# Mutating a minibinder against a Streptomyces protein-disulfide isomerase

Target, a Streptomyces protein-disulfide isomerase (possibly one domain of it): MSDSTPAAPVVLDLWCDLECPDCHRALDDVRALRARYGDRVEIRLRHFPLEKHKHAYAAAQAAEEAIEQGRGWPYVEALLARTDDLSGTGEPVLLDVARELGLDVEELDTALIDGRHLLIVDADHAEGKAIGVTGTPTYVIGEERLDGGKSQDGLRERIEEIIDGTQAARGR

Starting binder, 64 residues: RLSAEERRRLRRLLDEFEQRLEGIKSAALRFELIRRFQRYLNAGLIESVEEFFEEVKDLIEAAQ

Backbone model:
């Protein structure tokens, strides 16, 4: 019996709050994992705005608009480098980052006002709660939920073990 | 696409809402009100911040 069709990529969900300082470090892991595994891993950004972060809900919507404009990762990375500014200044930071990246700032501001992305953010948040996400960053891969908000020592290595183990099992 | 006038009006409503939200100390309640306000505003179900807070007064009372 043949072993199957070509294996689908291993999916890694990164549950992220864009006002959370700890989520900035997670992007280094995303880049490293993409470099190591290429198409064998699919890394998805999942929104989990924390209740304590006043601007995280708007930031998630801004990121969805940046994704629609084709600049999602640059936007998320730039915004996460400025979480203190976002917490202190608020929504103007979302527009400043868009401007610095050459996005259509008027369209992004409109997206924050008309709520065109709010259902995507709400659906992510509800799913995160249902699967037990309680903080950010949180990685979900296979059946494992890995909390990246405390110590991040060995976290990338654990993710790599899971990817490697999953691919070996599929390859037998 | 919103006109410039409509955008300014909605931005003003959001700013007023945020000011009214400062009196609410529960983070969980503030988060829920933010989501409801944007949903109601997006759907055309309210025209003022005062109307919104009247609509949710029972929710606020129950959370205390």
């Amino acid at each position: 019996m043949s072993d199957s069709t070509p294996a689908a990529p291993v999916v890694l969900d990164l549950w992220c709050d864009l006002e959370c300082p700890d989520c900035h470090r997670a992007l280094d892991d995303v880049r490293a994992l993409r470099a190591r595994y290429g198409d064998r891993v699919e890394i998805r950004l999942r929104h989990f705005p924390l209740e304590k972060h006043k601007h995280a809900y708007a930031a998630a919507q801004a990121a969805e608009e940046a994704i629609e404009q084709g600049r999602g990762w640059p936007y998320v990375e730039a915004l996460l480098a400025r979480t203190d500014d976002l917490s202190g200044t608020g929504e103007p930071v979302l527009l400043d980052v868009a401007r610095e990246l050459g996005l259509d700032v008027e369209e992004l501001d409109t997206a924050l006002i008309d709520g065109r992305h709010l259902l995507i953010v709400d659906a992510d948040h509800a799913e995160g709660k249902a699967i037990g996400v309680t903080g950010t960053p949180t990685y979900v891969i296979g059946e494992e939920r890995l909390d990246g908000g405390k110590s991040q020592d060995g976290l990338r290595e654990r993710i790599e073990e899971i990817i490697d183990g999953t691919q070996a099992a599929r390859g037998r | 696409r919103l006109s410039a006038e409509e955008r300014r009006r909605l931005r003003r409503l959001l700013d007023e809402f945020e000011q009214r939200l400062e009196g609410i100390k529960s983070a969980a309640l503030r988060f829920e009100l933010i989501r409801r306000f944007q949903r109601y505003l997006n759907a055309g179900l309210i025209e003022s911040v005062e109307e919104f807070f009247e609509e949710v007064k029972d929710l606020i009372e129950a959370a205390q």

The site is mostly helical. It includes the target's acidic E91, E106, D109 and D122, its hydrophobic Y57, I113 and L118, and a loop from P49 to K54. The binder meets it with two helices, the first presenting R7, L10, R11 and L14, and the second F31, I34, R35 and Q38.

All structures and effects on binding described here come from prediction, not from experiment. Each trial mutates the best design so far, called the reference, and is compared with it.

## Trial 1: A28Y

The binder's A28, in helix 2, only grazes the target's E51. With tyrosine here, the design ranks worse and can no longer be placed reliably on the target. A large ring may be hard to accommodate beside the loop.

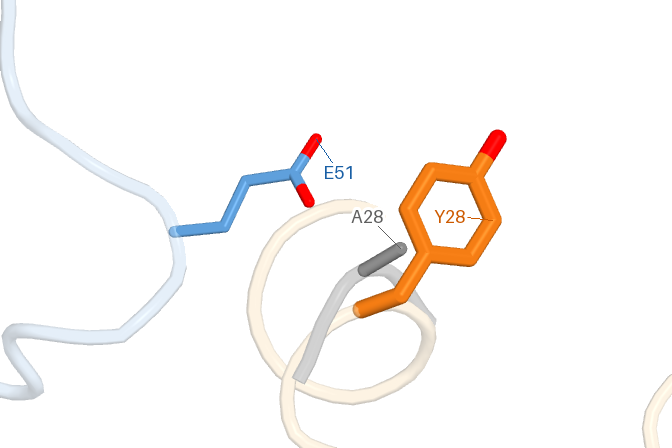
A28Y near the target's E51, with the old side chain gray, the new one orange and target residues blue, as in all close-ups. Here and below, any dashes link polar atoms that lie close in one sampled model; a bond that most other predictions lack is treated as absent in the text.

## Trial 2: A27V

The neighboring A27 lightly brushes the target's E51 and K52. Valine is predicted to bind far worse, and its complex is uncertain. Branching right beside the backbone suits helices poorly, so shape may matter more than size here.

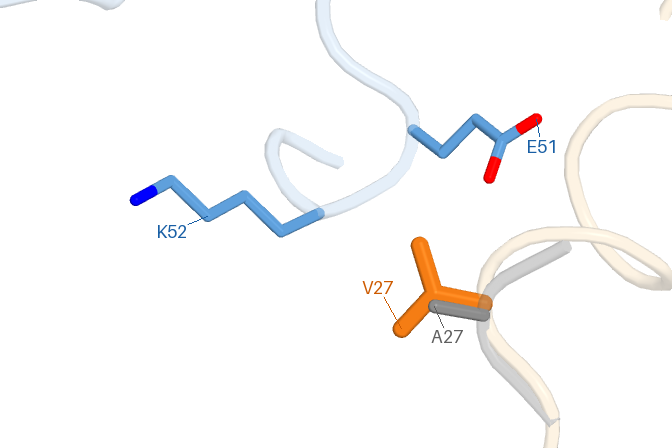
A27V laid onto the reference's pose, with the target's E51 and K52.

## Trial 3: E47D

E47 lies in a binder loop and makes no lasting contact with the target. Shortening it leaves the ranking about the same, so the reference stays. Aspartate keeps the charge and likewise stays clear of the interface.

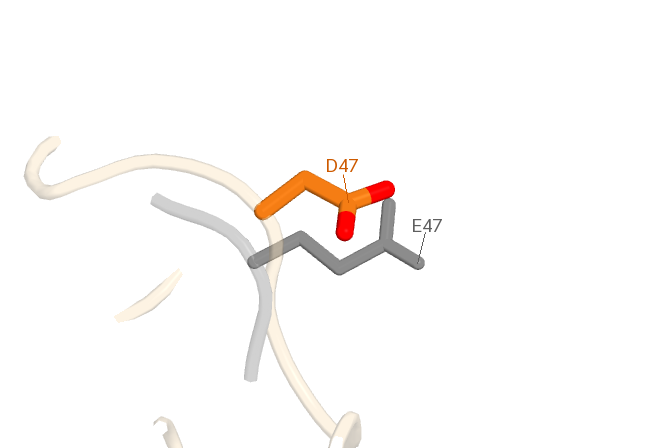
E47D, with no target residue close enough to draw.

## Trial 4: Q38T

The binder's Q38, in helix 2, hydrogen-bonds to the target's Q61 and to the backbone of L112. Threonine is computed to be highly unfavorable, leaving no dependable binding geometry. Although also polar, it is probably too short to reach the partners of glutamine's amide.

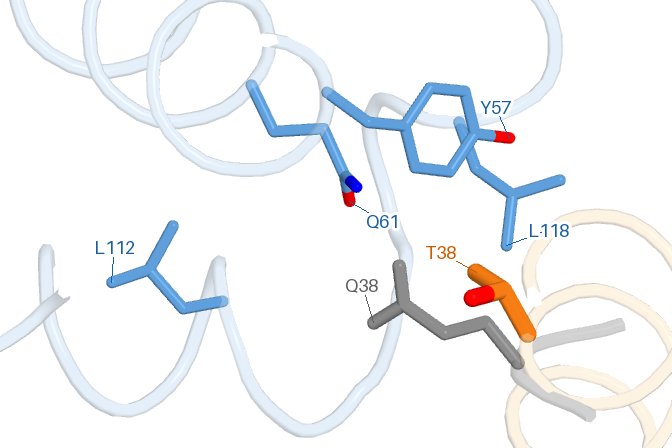
Q38T laid onto the reference's pose, with the target's Y57, Q61, L112 and L118.

## Trial 5: R11Y

R11, in the binder's helix 1, forms salt bridges with the target's E91 and D109 and rests against I113. The tyrosine variant is a far poorer predicted binder, with no clear placement. A ring could cover I113, but it offers the acids no positive charge.

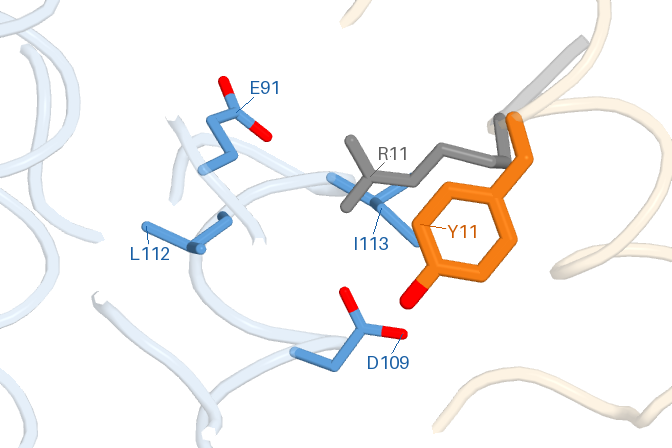
R11Y laid onto the reference's pose, with the target's E91, D109, L112 and I113.

## Trial 6: R11N

Asparagine now replaces the same arginine between the target's E91, D109 and I113. This design ranks far worse, and its position is again unresolved. Neither an aromatic nor a small polar residue substitutes, which suggests that the site needs arginine's charge and reach.

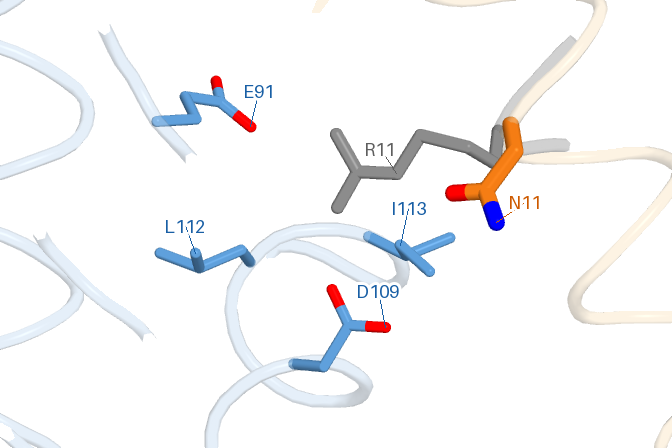
R11N laid onto the reference's pose, with the target's E91, D109, L112 and I113.

## Trial 7: F31N

The binder's F31, in helix 2, nestles against the target's P49, E51 and H125. Asparagine is predicted to weaken binding, and no reliable complex emerges. A small amide likely cannot replace the broad nonpolar surface of the ring.

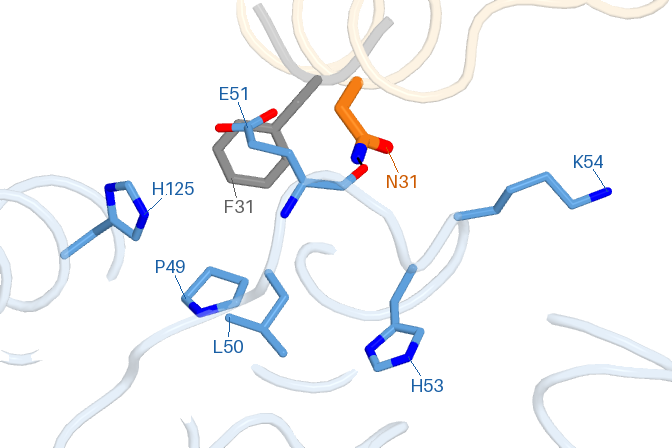
F31N with the target's P49, L50, E51, H53, K54 and H125.

## Trial 8: R7T

R7, in the binder's helix 1, lies against the target's E106 and I113 and forms a salt bridge with E106. Threonine is predicted to bind much worse. The arrangement of the complex becomes doubtful, plausibly because a short, neutral side chain loses both the charge pairing and the packing.

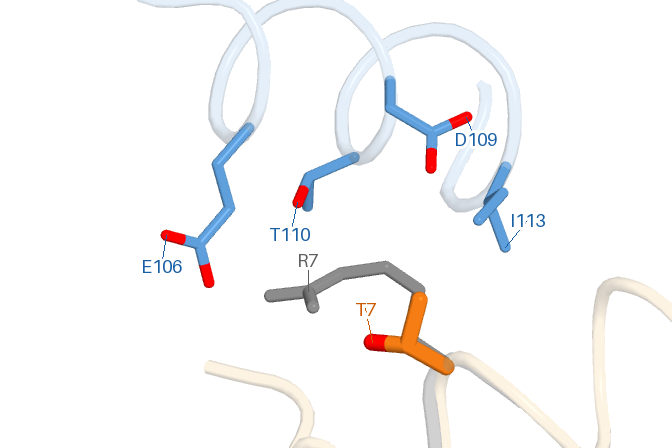
R7T laid onto the reference's pose, with the target's E106, D109, T110 and I113.

## Trial 9: I34K

The binder's I34, in helix 2, leans on the target's Y57. Lysine ranks better, and this design becomes the reference. K34 keeps the Y57 contact and adds a hydrogen bond to the backbone of the target's K54. Its carbon chain probably stands in for isoleucine while its amine reaches a polar partner.

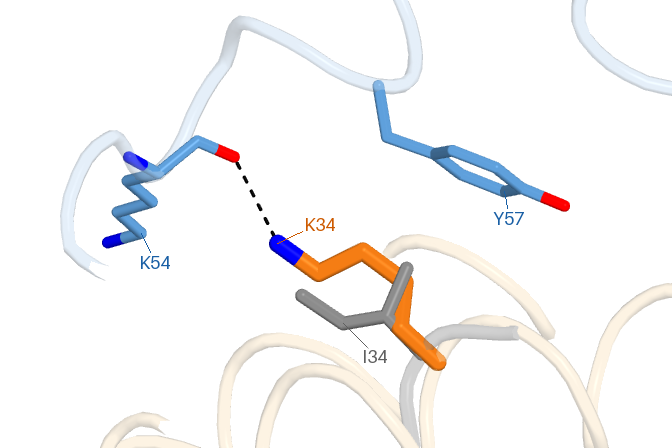
I34K with the target's K54 and Y57.

## Trial 10: R39W

R39, in the binder's helix 2, makes a salt bridge with the target's D122. Tryptophan gives a better predicted binder and is carried forward. W39 lies against the target's L118 and L119 and hydrogen-bonds to D122, while the binder's L2 gains contact with the target's D114. The indole seems suited to this mixed patch, covering the leucines while still offering the acid a donor.

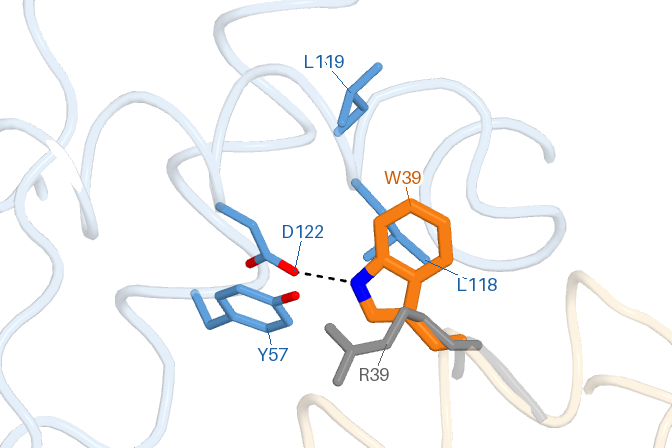
R39W with the target's Y57, L118, L119 and D122.

## Trial 11: N42H

The binder's N42, further along helix 2, hydrogen-bonds to the backbone of the target's D114. Histidine is predicted to strengthen binding and joins the reference. It preserves that bond and also settles against the target's G115. Glycine leaves the backbone accessible, which may suit a flat ring.

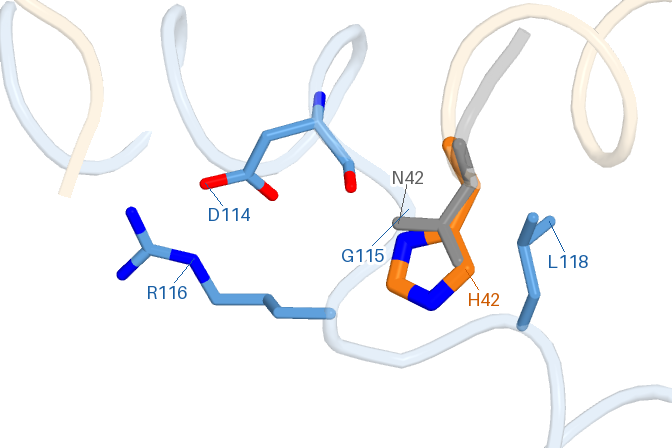
N42H with the target's D114, G115, R116 and L118.

## Trial 12: R7F+L14V+E18D+R35Q

In the current reference, the binder's R7 pairs with the target's E106 and D109 and touches T110 and I113. L14 also meets I113, E18 sits near the like-charged E91, and R35 contacts Y57 and forms a salt bridge with D122. Together, the four mutations rank far worse.

F7 touches D109 and I113 without salt bridges, V14 hardly reaches I113, and D18 has no stable partner. Q35 keeps Y57 but only hydrogen-bonds to D122. Elsewhere, the binder's R11, E22 and Q38 lose their links to E91, K54 and Y57, respectively. Lost charge pairing is a likely cause, though no single mutation can be blamed.

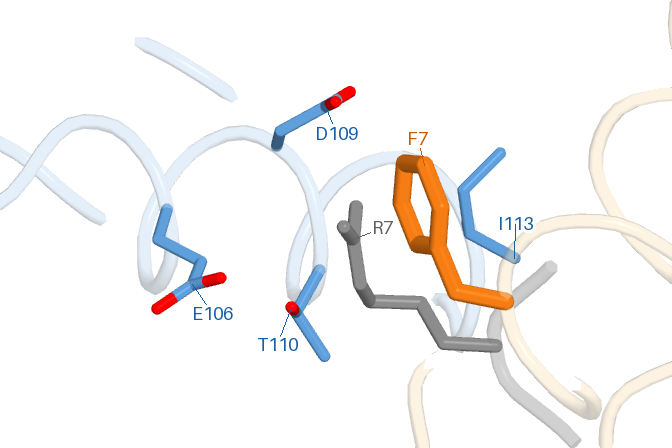
R7F with the target's E106, D109, T110 and I113.

## Trial 13: E18G

This trial changes only E18, the helix 1 residue whose negative charge lies near the target's E91. Glycine is computed to be unfavorable. It removes the apparent repulsion but makes no lasting target contact, and its flexibility may destabilize the helix.

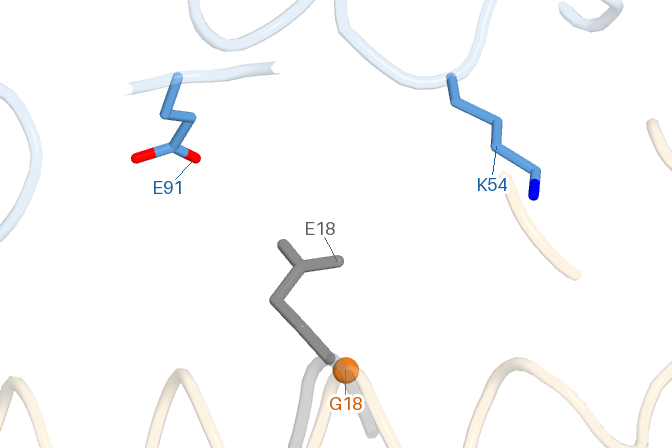
E18G with the target's K54 and E91.

## Trial 14: E22D

The binder's E22, in helix 1, forms a salt bridge with the target's K54. Predicted binding is essentially unchanged with aspartate, and the reference keeps E22. The bridge survives, so either length of acid appears adequate.

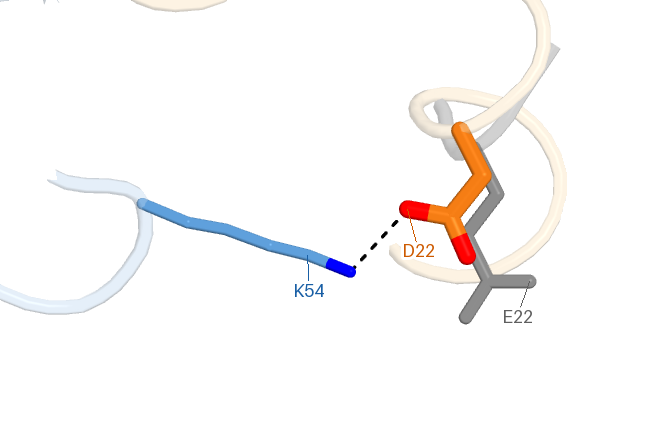
E22D with the target's K54.

## Trial 15: R7I+L14F+F31W+L41I

The binder's R7 pairs with the target's E106 and D109, and L14 rests on I113. F31 contacts P49, E51, Y57 and H125, while L41, in helix 2, just skims I113. The combined variant is a much poorer predicted binder.

I7 touches only T110, F14 stays on I113, W31 retains just E51 and H125, and I41 loses the target. The binder's R11 and Q38 again part from E91 and Y57. Losing R7 probably contributes, given trial 8, but the effects cannot be separated.

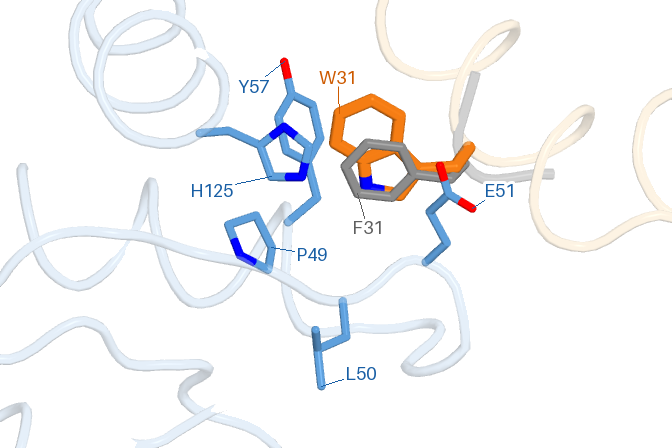
F31W with the target's P49, L50, E51, Y57 and H125.

## Trial 16: F17A

F17, in the binder's helix 1, has no persistent contact with the target. The alanine variant ranks about level with the reference and is not adopted. A17 has no partner either, and the binder's Q38 loses its contact with the target's Y57 at no evident cost.

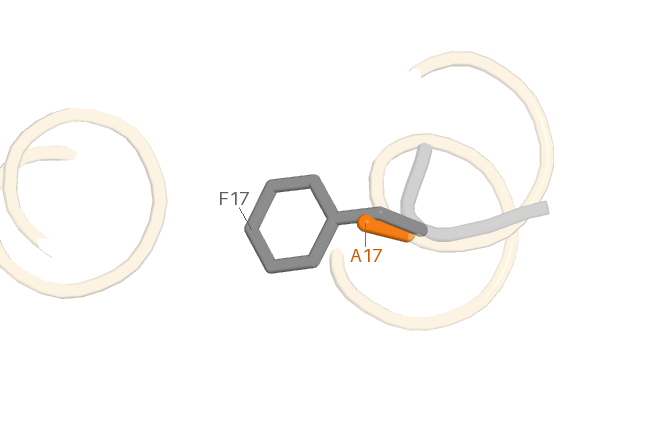
F17A, with no target residue near enough to show.

## Trial 17: E18N+E22D+A27Y+K34I

The binder's E18 lies near the target's E91, E22 pairs with K54, and A27 brushes E51 and K52. K34, which reverts to isoleucine here, touches Y57 and in this reference forms a salt bridge with E91. The combination is predicted to bind better and becomes the reference.

N18 hydrogen-bonds to E91 and makes a backbone hydrogen bond with K54. D22 keeps its salt bridge, Y27 lies along E51 and K52, and I34 retains Y57. The binder's L21 and R30 now meet K54, and R30 also hydrogen-bonds to the backbone of K52, while R7 leaves I113.

A fuller grip on the loop and relief of the repulsion near E91 may explain the gain, but only E22D has been tried alone on the preceding reference, with little effect. Tyrosine's acceptance where valine fares badly fits the idea that shape matters at position 27.

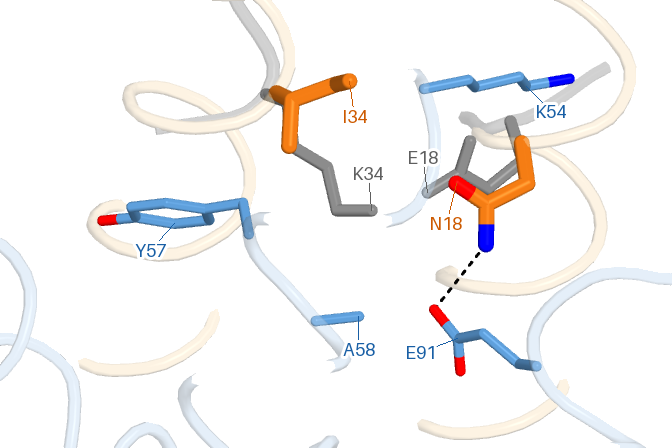
K34I and E18N with the target's K54, Y57, A58 and E91.

## Trial 18: R7L+N18F+F31L+I34D

The binder's R7 pairs with the target's E106 and D109, and N18 bonds to E91 and K54. F31 sits among P49, E51, Y57 and H125, and I34 touches Y57. This set is computed to be strongly unfavorable, and its placement is too uncertain to read contacts from. It removes a charge, an amide and the ring at position 31, and may put an acid near E91, so several causes are possible.

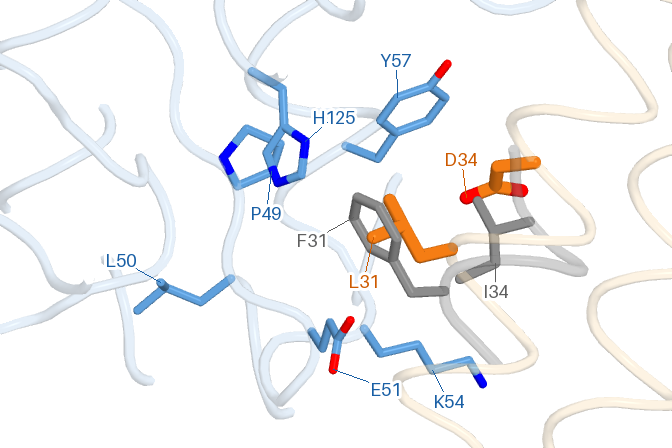
F31L and I34D laid onto the reference's pose, with the target's P49, L50, E51, K54, Y57 and H125.

## The final design

The best design comes from trial 17 and carries E18N+E22D+A27Y+R39W+N42H, with position 34 back at isoleucine. It ranks far better than the start, and its interface is predicted with confidence.

Final sequence: RLSAEERRRLRRLLDEFNQRLDGIKSYALRFELIRRFQWYLHAGLIESVEEFFEEVKDLIEAAQ

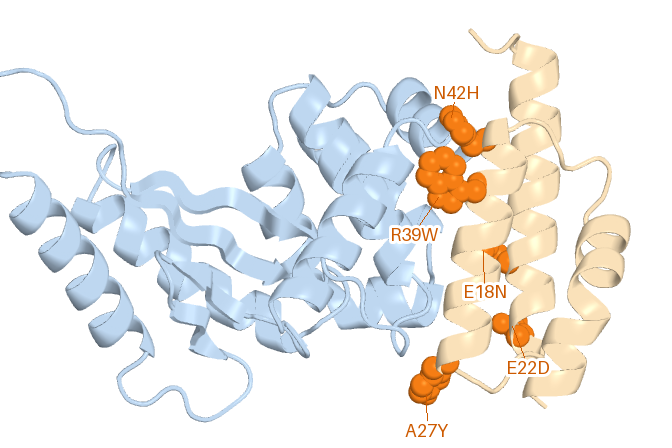
The final complex, with the target pale blue, the binder pale orange and side chains that differ from the start as orange spheres.

## What this target wants from a binder

On the binder's helix 1, the predictions favor arginines at 7 and 11, facing the target's E106, D109 and E91, with L10 against I113. Either acid at 22 can pair with the target's K54. Asparagine at 18 and tyrosine at 27 are favored as part of a combination that engages E91 and the loop.

On helix 2, they favor phenylalanine at 31, isoleucine or lysine at 34 against the target's Y57, and glutamine at 38 to reach the L112 backbone. R35 pairs with D122, though it is never tested alone. Tryptophan at 39 and histidine at 42 each add packing while keeping a polar link to the target.

The predictions argue against neutral replacements for R7 or R11, small polar residues at 31 or 38, glycine at 18, valine at 27 and tyrosine at 28. The best-ranked changes tend to preserve an existing partner while reaching more of the target's surface.